# Reading an antibody interface with bacterial redox-active disulfide protein 2

The starting design is an antibody Fv modelled against bacterial redox-active disulfide protein 2, which it meets with all three heavy-chain CDR loops and the first two light-chain loops. The structures and binding effects described here all come from prediction, and none has been measured at the bench.

Target sequence: MEIRILGPGCPRCHEVEKRTINVLAQLSVAADVQKISDIKKIMEYSIIGTPGLVINGNVKCSGRIPSLEEIKRWIQEAVA

Starting design: VH: QVQLKESGPGLVAPSQSLSITCTVSGFSLLEYPINWVRQPPEKGLEWLGMIGEFGITKYNSALKSRLSITKDNSKSQVFLKMNSLQTDDTARYYCAMIYETDDIDYWGQGTLVTVSA VL: NIMMTQSPSSLAVSAGEKVTMSCKSSQSLTDEYDDRSYLAWYQQKPGQSPKLLIYWGSTRYSGVPDRFTGSGSGTDFTLTINSVQTEDLAVYYCHQDKRGITFGGGTKLEIK

Co-folded model of the target and the binder:
């Protein structure tokens, strides 16, 4: 499972990373989690704003902090 | 240190256009969205619109036809333009940013704009 | 758009008293998959810009004293100040960001 956190290292981006890692641990799911802070690379995802959460190349969230339940649902969907 | 400062005309005649500049420091406009909010004297707050990191704008639907928000990333400036001013557009105009939550958490001091003949 | 109604419009209390104020929305502000609400509270002291107090319905913003408590869900939300201090003289606004951005009309708190 590939997970990308899109954002310039802002506090909201850190919160998304923290929530994502916590949910992965709760579900015992292994994933390659990387932060992408380069604006040119972020814009390649065609998101409308940061933070962004991308799972297996699919943008799940843009411009807000997702809830723990949203992240859990998206990760469970990706492993199914 | 994060700072936002509004600069506007002070007094504007009815039917004219308003232009306000928000100058920011301590952060990059490439990294944070900027919002505009106004407050008529002794009244509540009204959100006007925002411009995102990538230049995407959103506006209050009731005011959309009269508003334009633009920015110059290299000058650290955001611009609010409002057309066809009336006396009930008299307000203190704020620029503000979303920083660590999904809600506005840093505000400028605001600039008073009076619309009067 | 979602309409926000605050009550009372004003109130006055003595320092040390408990205060509650209400914010009601025309549509639910609670996410169906989340325990948070798209509801925030702002404090505006005389002559100052607004300051964020509470976000996501009940989470205190950094540096906000624990006497400030946000509660409620769905369409009904409450800000509580458990022991009012003289520096709490302000107008309090609720705010939603689920669909667009809308502020309530405010509740003015005065200290006797």

Residues are numbered sequentially along each chain, not by an antibody scheme. In CDR-H2, heavy-chain Phe54 lies against target Ile42, Met43 and the loop from Ile47 to Thr50, while heavy-chain Glu53 hydrogen-bonds to that threonine. In CDR-H3, heavy-chain Asp102 forms a salt bridge with target Arg12. CDR-H1 rests on target Pro8 and Cys10, and light-chain Trp56 covers target Arg19 and Ile65.

Each mutant is compared with its parent, the best design so far.

## Light-chain p.Asp34Val

What happens when an acid in CDR-L1 becomes hydrophobic?

Result: p.Asp34Val ranks about the same, and the parent stays. Aspartate sits near the similarly charged target Glu70, whereas valine makes no lasting contact. Any repulsion there seems to cost little.

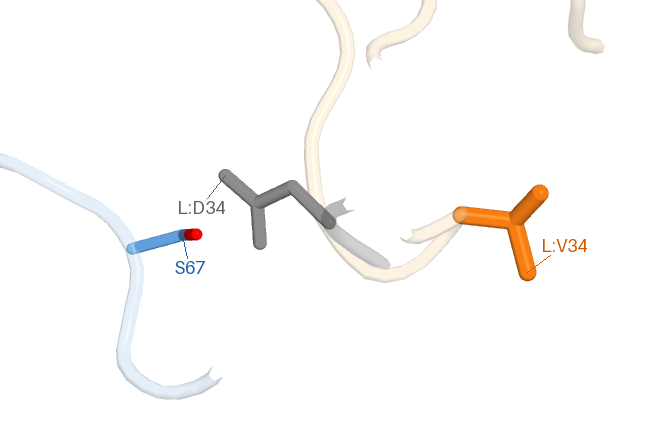
Light-chain p.Asp34Val near target Ser67, with the old side chain gray, the new one orange and the target's residues blue. Throughout, dashed lines are the polar contacts of just the one model drawn; the text goes by what most predictions agree on, which may be fewer bonds.

## Heavy-chain p.Asp102Ser

How does a small, neutral side chain fare here in CDR-H3?

Result: Predicted binding is far weaker with p.Asp102Ser. The parent's aspartate pairs with target Arg12, lies against Arg64 and Ile65, and hydrogen-bonds to the Ile65 backbone. The mutant cannot be placed reliably, suggesting that this precisely positioned carboxylate anchors the loop.

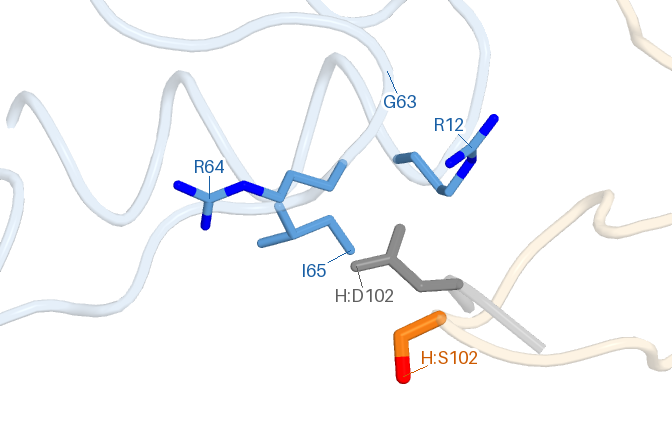
Heavy-chain p.Asp102Ser overlaid on the parent's pose, with target Arg12, Arg64 and Ile65.

## Heavy-chain p.Leu30Lys/p.Glu31Ile/p.Thr101Ser

What follows from changing CDR-H1's charge while trimming a CDR-H3 threonine?

Result: p.Leu30Lys/p.Glu31Ile/p.Thr101Ser ranks far worse, with no dependable binding mode. In the parent, heavy-chain Glu31 rests on target Pro8, while Leu30 and Thr101 only graze target Ile39 and Arg12, respectively. The loss cannot be assigned to any one mutation.

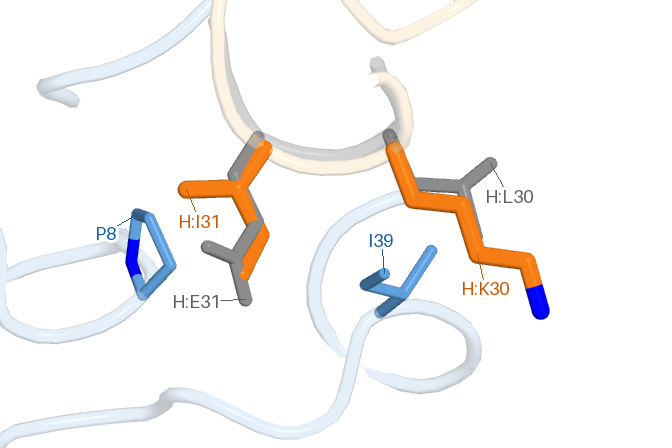
Heavy-chain p.Leu30Lys/p.Glu31Ile with target Pro8 and Ile39.

## Heavy-chain p.Glu53Ser

What does a hydroxyl do in place of CDR-H2's carboxylate?

Result: p.Glu53Ser makes predicted binding much weaker and leaves the pose uncertain. Glutamate hydrogen-bonds to both the backbone and the side chain of target Thr50, an arrangement that serine's lone hydroxyl probably cannot reproduce.

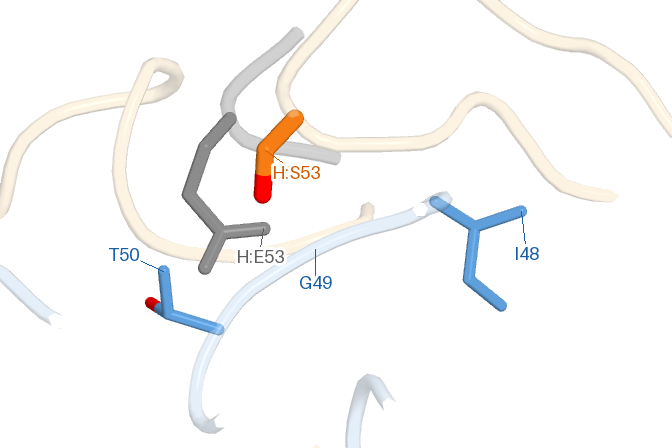
Heavy-chain p.Glu53Ser beside target Ile48, Gly49 and Thr50.

## Heavy-chain p.Glu53Tyr/p.Phe54Leu with light-chain p.Tyr38Phe

Suppose CDR-H2 carries its aromatic ring one position earlier, and CDR-L1 loses a hydroxyl?

Result: Heavy-chain p.Glu53Tyr/p.Phe54Leu with light-chain p.Tyr38Phe ranks far worse and has no convincing placement. The heavy-chain mutations replace both the acid bonded to target Thr50 and the ring covering the hydrophobic patch around target Ile42. Light-chain Tyr38 merely brushes target Arg64, so the heavy-chain pair is the likelier cause, though it is not isolated.

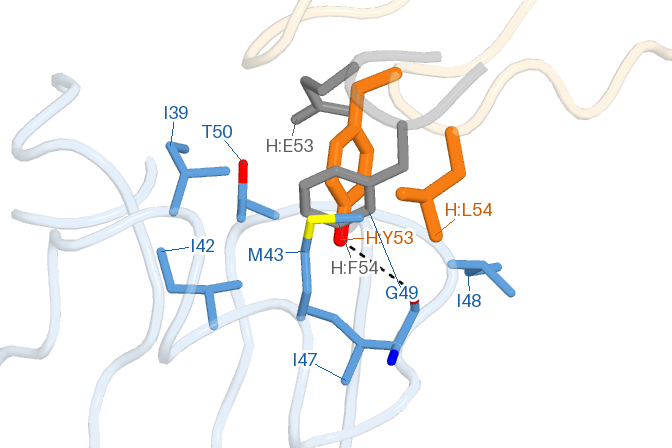
Heavy-chain p.Glu53Tyr/p.Phe54Leu with target Ile42, Met43 and Ile47 through Thr50.

## Heavy-chain p.Leu30Ala

How much does the bulk of this CDR-H1 leucine matter?

Result: Predicted binding is essentially unchanged by p.Leu30Ala, which is not kept. Leucine skims target Ile39 and alanine has no regular partner, so that light touch appears dispensable.

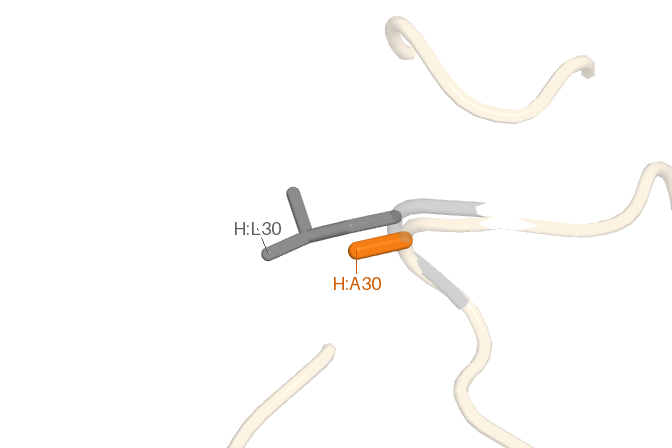
Heavy-chain p.Leu30Ala, with no target residue near enough to draw.

## Heavy-chain p.Glu53Arg

What if the charge facing target Thr50 is reversed?

Result: p.Glu53Arg ranks far worse, and no trustworthy complex emerges. Glutamate can accept hydrogen bonds from the threonine's backbone and hydroxyl. Arginine's larger side chain is a donor, and so is plausibly mismatched.

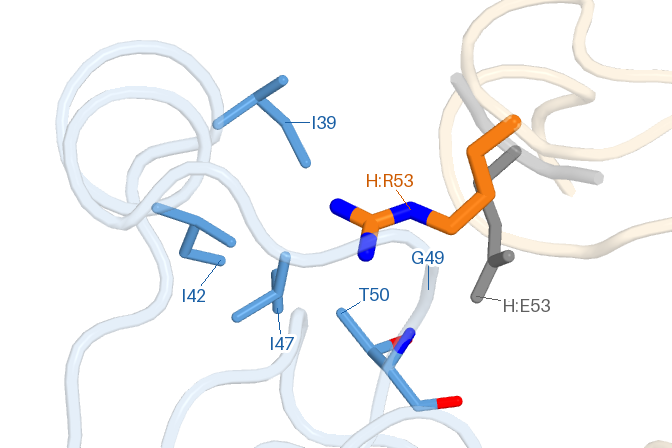
Heavy-chain p.Glu53Arg superimposed on the parent's pose, with target Ile42, Ile47, Gly49 and Thr50.

## Heavy-chain p.Tyr32Asn

What comes of exchanging a CDR-H1 ring for a small amide?

Result: p.Tyr32Asn ranks roughly level with the parent, which stays. Tyrosine leans on target Cys10, while asparagine holds no steady contact. The ring apparently contributes little.

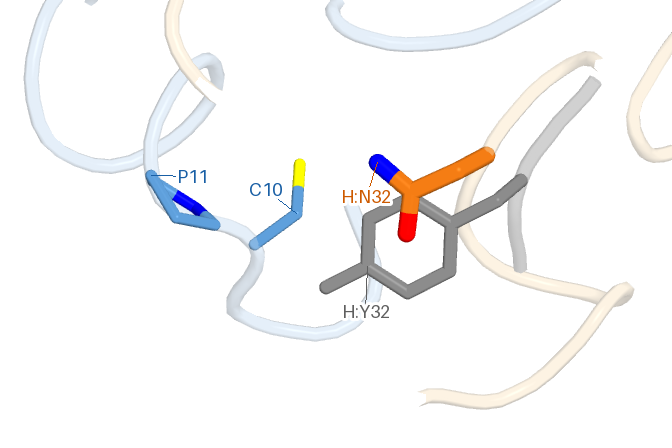
Heavy-chain p.Tyr32Asn near target Cys10 and Pro11.

## Heavy-chain p.Thr101Gln

How does CDR-H3 respond to a longer polar side chain?

Result: With p.Thr101Gln, predicted binding is far weaker and the pose is unresolved. Threonine's faint contact with target Arg12 does not explain so large an effect. It may instead shape the loop that presents heavy-chain Asp102.

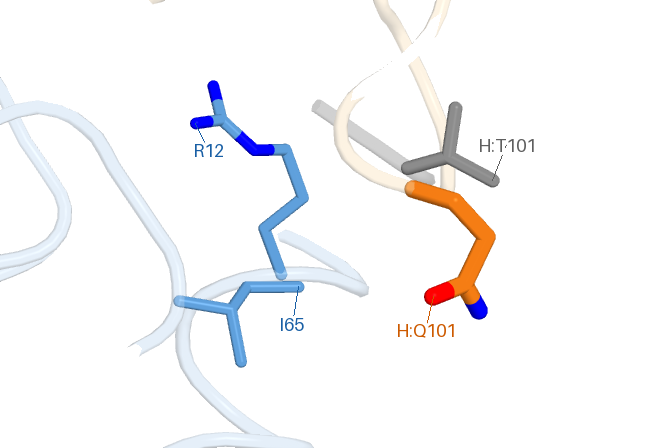
Heavy-chain p.Thr101Gln with target Arg12 and Ile65.

## Heavy-chain p.Tyr99Glu/p.Asp102Glu with light-chain p.Asp31Asn

What happens when acidic groups are rearranged across CDR-H3 and CDR-L1?

Result: Heavy-chain p.Tyr99Glu/p.Asp102Glu with light-chain p.Asp31Asn ranks much worse, without a reliable pose. In the parent, heavy-chain Tyr99 covers target Pro11, heavy-chain Asp102 pairs with target Arg12, and light-chain Asp31 has no consistent partner. Lost packing and a displaced carboxylate could both contribute.

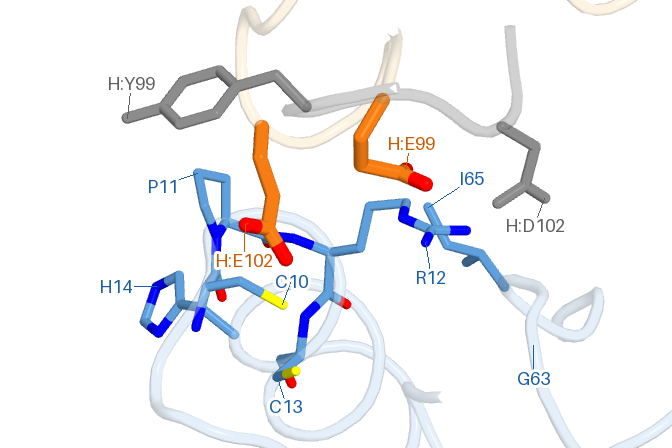
Heavy-chain p.Tyr99Glu/p.Asp102Glu overlaid on the parent's pose, with target Pro11, Arg12 and Ile65.

## Heavy-chain p.Gly52Phe

What does a large ring do where CDR-H2 has no side chain?

Result: p.Gly52Phe ranks better and becomes the parent. Glycine makes no lasting contact, but phenylalanine settles against target Ile48, which heavy-chain Phe54 stops touching. The new ring probably covers this hydrophobic side chain more effectively.

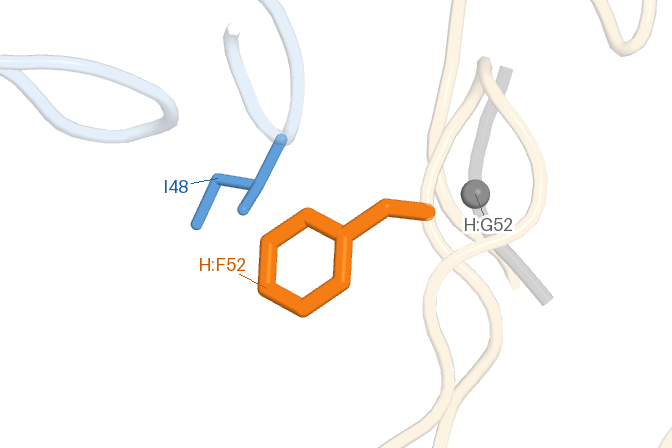
Heavy-chain p.Gly52Phe beside target Ile48.

## Heavy-chain p.Asp102Glu

What difference does an extra methylene make when the charge stays the same?

Result: Predicted binding becomes far weaker with p.Asp102Glu. Glutamate still touches target Ile65 and bonds to its backbone, but loses the Arg12 salt bridge and the Arg64 packing. Heavy-chain Phe54 and Ile98 also part from target Thr50 and Arg12, respectively, as does light-chain Trp56 from target Ile65. The longer acid seems to disturb the fit across the interface.

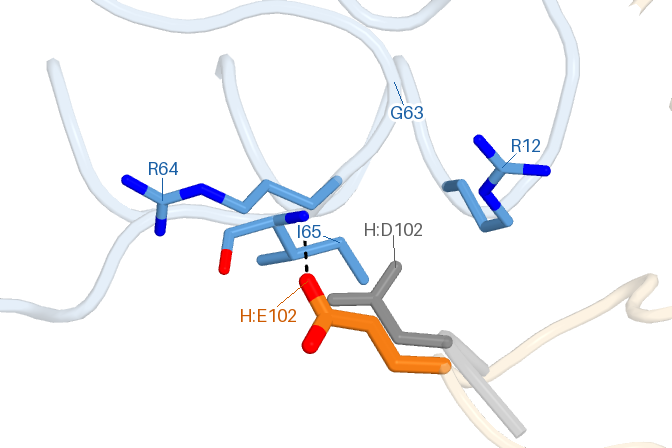
Heavy-chain p.Asp102Glu among target Arg12, Gly63, Arg64 and Ile65.

## Heavy-chain p.Glu53Asp

And what if the CDR-H2 acid is shortened by a methylene?

Result: p.Glu53Asp ranks far worse and cannot be placed with confidence. The parent's glutamate lies against target Gly49 and hydrogen-bonds to Thr50. Keeping the charge is not enough in this parent, perhaps because the surrounding loops determine where the carboxylate lands.

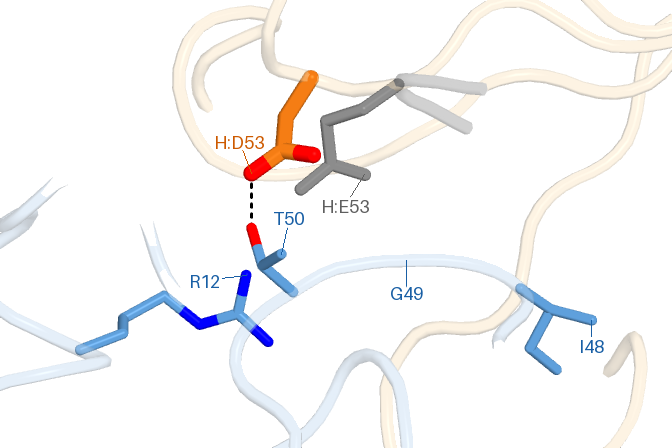
Heavy-chain p.Glu53Asp with target Arg12, Ile48, Gly49 and Thr50.

## Heavy-chain p.Tyr32Gln/p.Glu53Asp/p.Ile98Gly

How does that aspartate fare alongside smaller residues in CDR-H1 and CDR-H3?

Result: Predicted binding is stronger with p.Tyr32Gln/p.Glu53Asp/p.Ile98Gly, and all three mutations carry forward. Heavy-chain Asp53 keeps glutamate's contacts with target Gly49 and Thr50. Where the parent's Tyr32 rests on target Cys10 and Pro11, glutamine only brushes Cys10 and Arg12. Heavy-chain Gly98 replaces isoleucine's packing against target Arg12 with a hydrogen bond from its own backbone.

Heavy-chain Phe54 leaves target Thr50, regains Ile48 and forms a backbone-to-backbone hydrogen bond with it. Light-chain Arg36 now touches target Ser67. Removing bulk may let the loops settle in a way that suits the shorter acid, but no single mutation can take the credit.

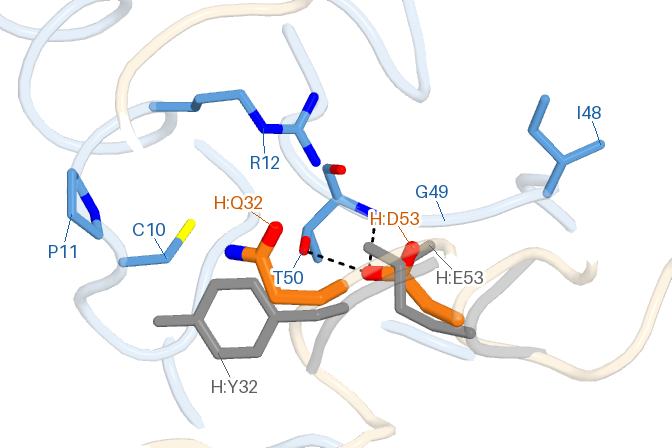
Heavy-chain p.Tyr32Gln/p.Glu53Asp with target Cys10 through Arg12 and Ile48 through Thr50.

## Heavy-chain p.Glu31Asp/p.Phe52Met with light-chain p.Asp34Tyr

What do a shorter acid, a flexible hydrophobe and a new ring do together?

Result: Heavy-chain p.Glu31Asp/p.Phe52Met with light-chain p.Asp34Tyr ranks far worse, with no clear binding mode. In the parent, heavy-chain Glu31 meets target Pro8 and heavy-chain Phe52 meets target Ile48. Light-chain Asp34 by now hydrogen-bonds to target Ser67 and touches Glu69. Each mutation alters a contact, so any could be responsible.

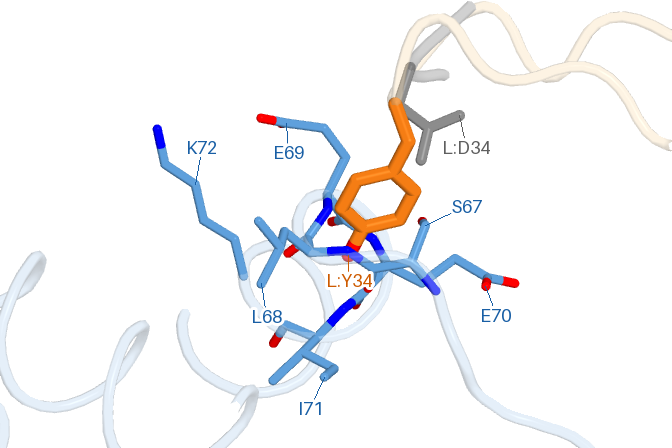
Light-chain p.Asp34Tyr superimposed on the parent's pose, with target Ser67 through Lys72.

## Heavy-chain p.Ile56Leu/p.Gly98Arg/p.Tyr99Leu

What follows when two leucines and an arginine enter the heavy-chain loops?

Result: p.Ile56Leu/p.Gly98Arg/p.Tyr99Leu gives much weaker predicted binding and an uncertain pose. The parent's Ile56 and Tyr99 lie against target Ile48 and Pro11, respectively, and its Gly98 backbone bonds to target Arg12. A bulky cation beside that arginine could crowd and repel it, although the leucines may also matter.

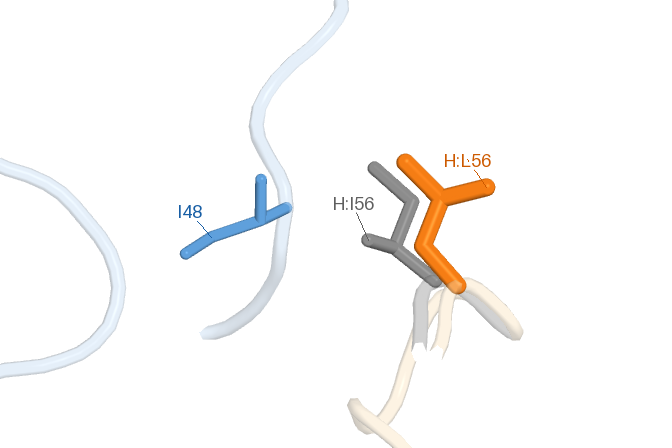
Heavy-chain p.Ile56Leu overlaid on the parent's pose, beside target Ile48.

## Light-chain p.Arg36Glu

What does reversing a charge in CDR-L1 do?

Result: p.Arg36Glu ranks better and is kept. Arginine bonds to the backbone of target Ile65 and touches Ser67, but sits near the positive target Arg19 and Arg64. Glutamate gives up those contacts for a salt bridge with target Arg19, and turning repulsion into attraction probably explains the gain. Heavy-chain Glu31 also adds a backbone hydrogen bond to target Thr50, and light-chain Trp56 reaches target Glu15.

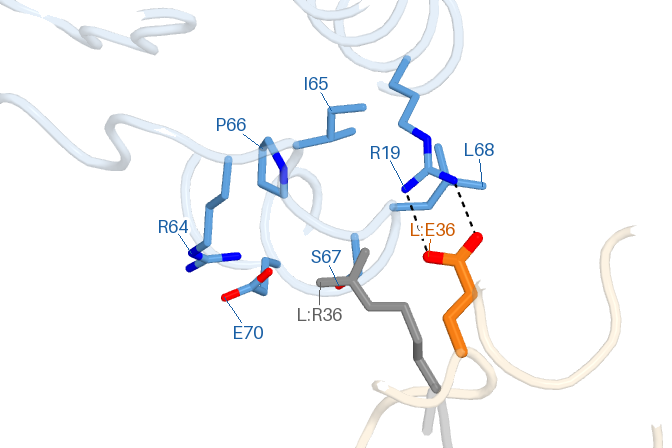
Light-chain p.Arg36Glu with target Arg19, Arg64, Ile65 and Ser67.

## The final design

The best design overall combines heavy-chain p.Tyr32Gln/p.Gly52Phe/p.Glu53Asp/p.Ile98Gly with light-chain p.Arg36Glu. It ranks far better than the start, and its interface is predicted with confidence.

Final sequence: VH: QVQLKESGPGLVAPSQSLSITCTVSGFSLLEQPINWVRQPPEKGLEWLGMIFDFGITKYNSALKSRLSITKDNSKSQVFLKMNSLQTDDTARYYCAMGYETDDIDYWGQGTLVTVSA VL: NIMMTQSPSSLAVSAGEKVTMSCKSSQSLTDEYDDESYLAWYQQKPGQSPKLLIYWGSTRYSGVPDRFTGSGSGTDFTLTINSVQTEDLAVYYCHQDKRGITFGGGTKLEIK

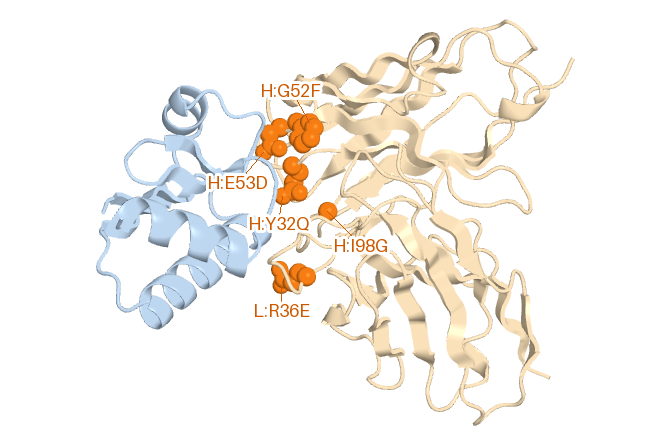
The final complex, with the target pale blue, the binder pale orange and side chains that differ from the start as orange spheres.

## What does this target want from a binder?

The predictions favor well-placed acids opposite the target's arginines: heavy-chain Asp102 for Arg12, and light-chain Glu36 for Arg19. They also favor hydrophobic cover, with heavy-chain Phe52, Phe54 and Ile56 around target Ile48, and Phe54 extending to target Ile42 and Met43. Heavy-chain Tyr99 on target Pro11 and light-chain Trp56 on target Arg19 and Ile65 persist in the final model, though neither is tested alone.

Target Thr50 appears to want a carboxylate at heavy-chain position 53. Glutamate suits the starting loops, while aspartate is favored only in the company of heavy-chain Gln32 and Gly98.

Heavy-chain positions 30 and 32 and light-chain position 34 each tolerate a substitution in the starting design, although the last makes closer contacts later. The predictions argue against serine or glutamate at heavy-chain 102, serine or arginine at heavy-chain 53, glutamine at heavy-chain 101, and a positive charge facing target Arg19. Above all, they suggest that aspartate and glutamate are not interchangeable here: an acid's length has to suit the loops around it.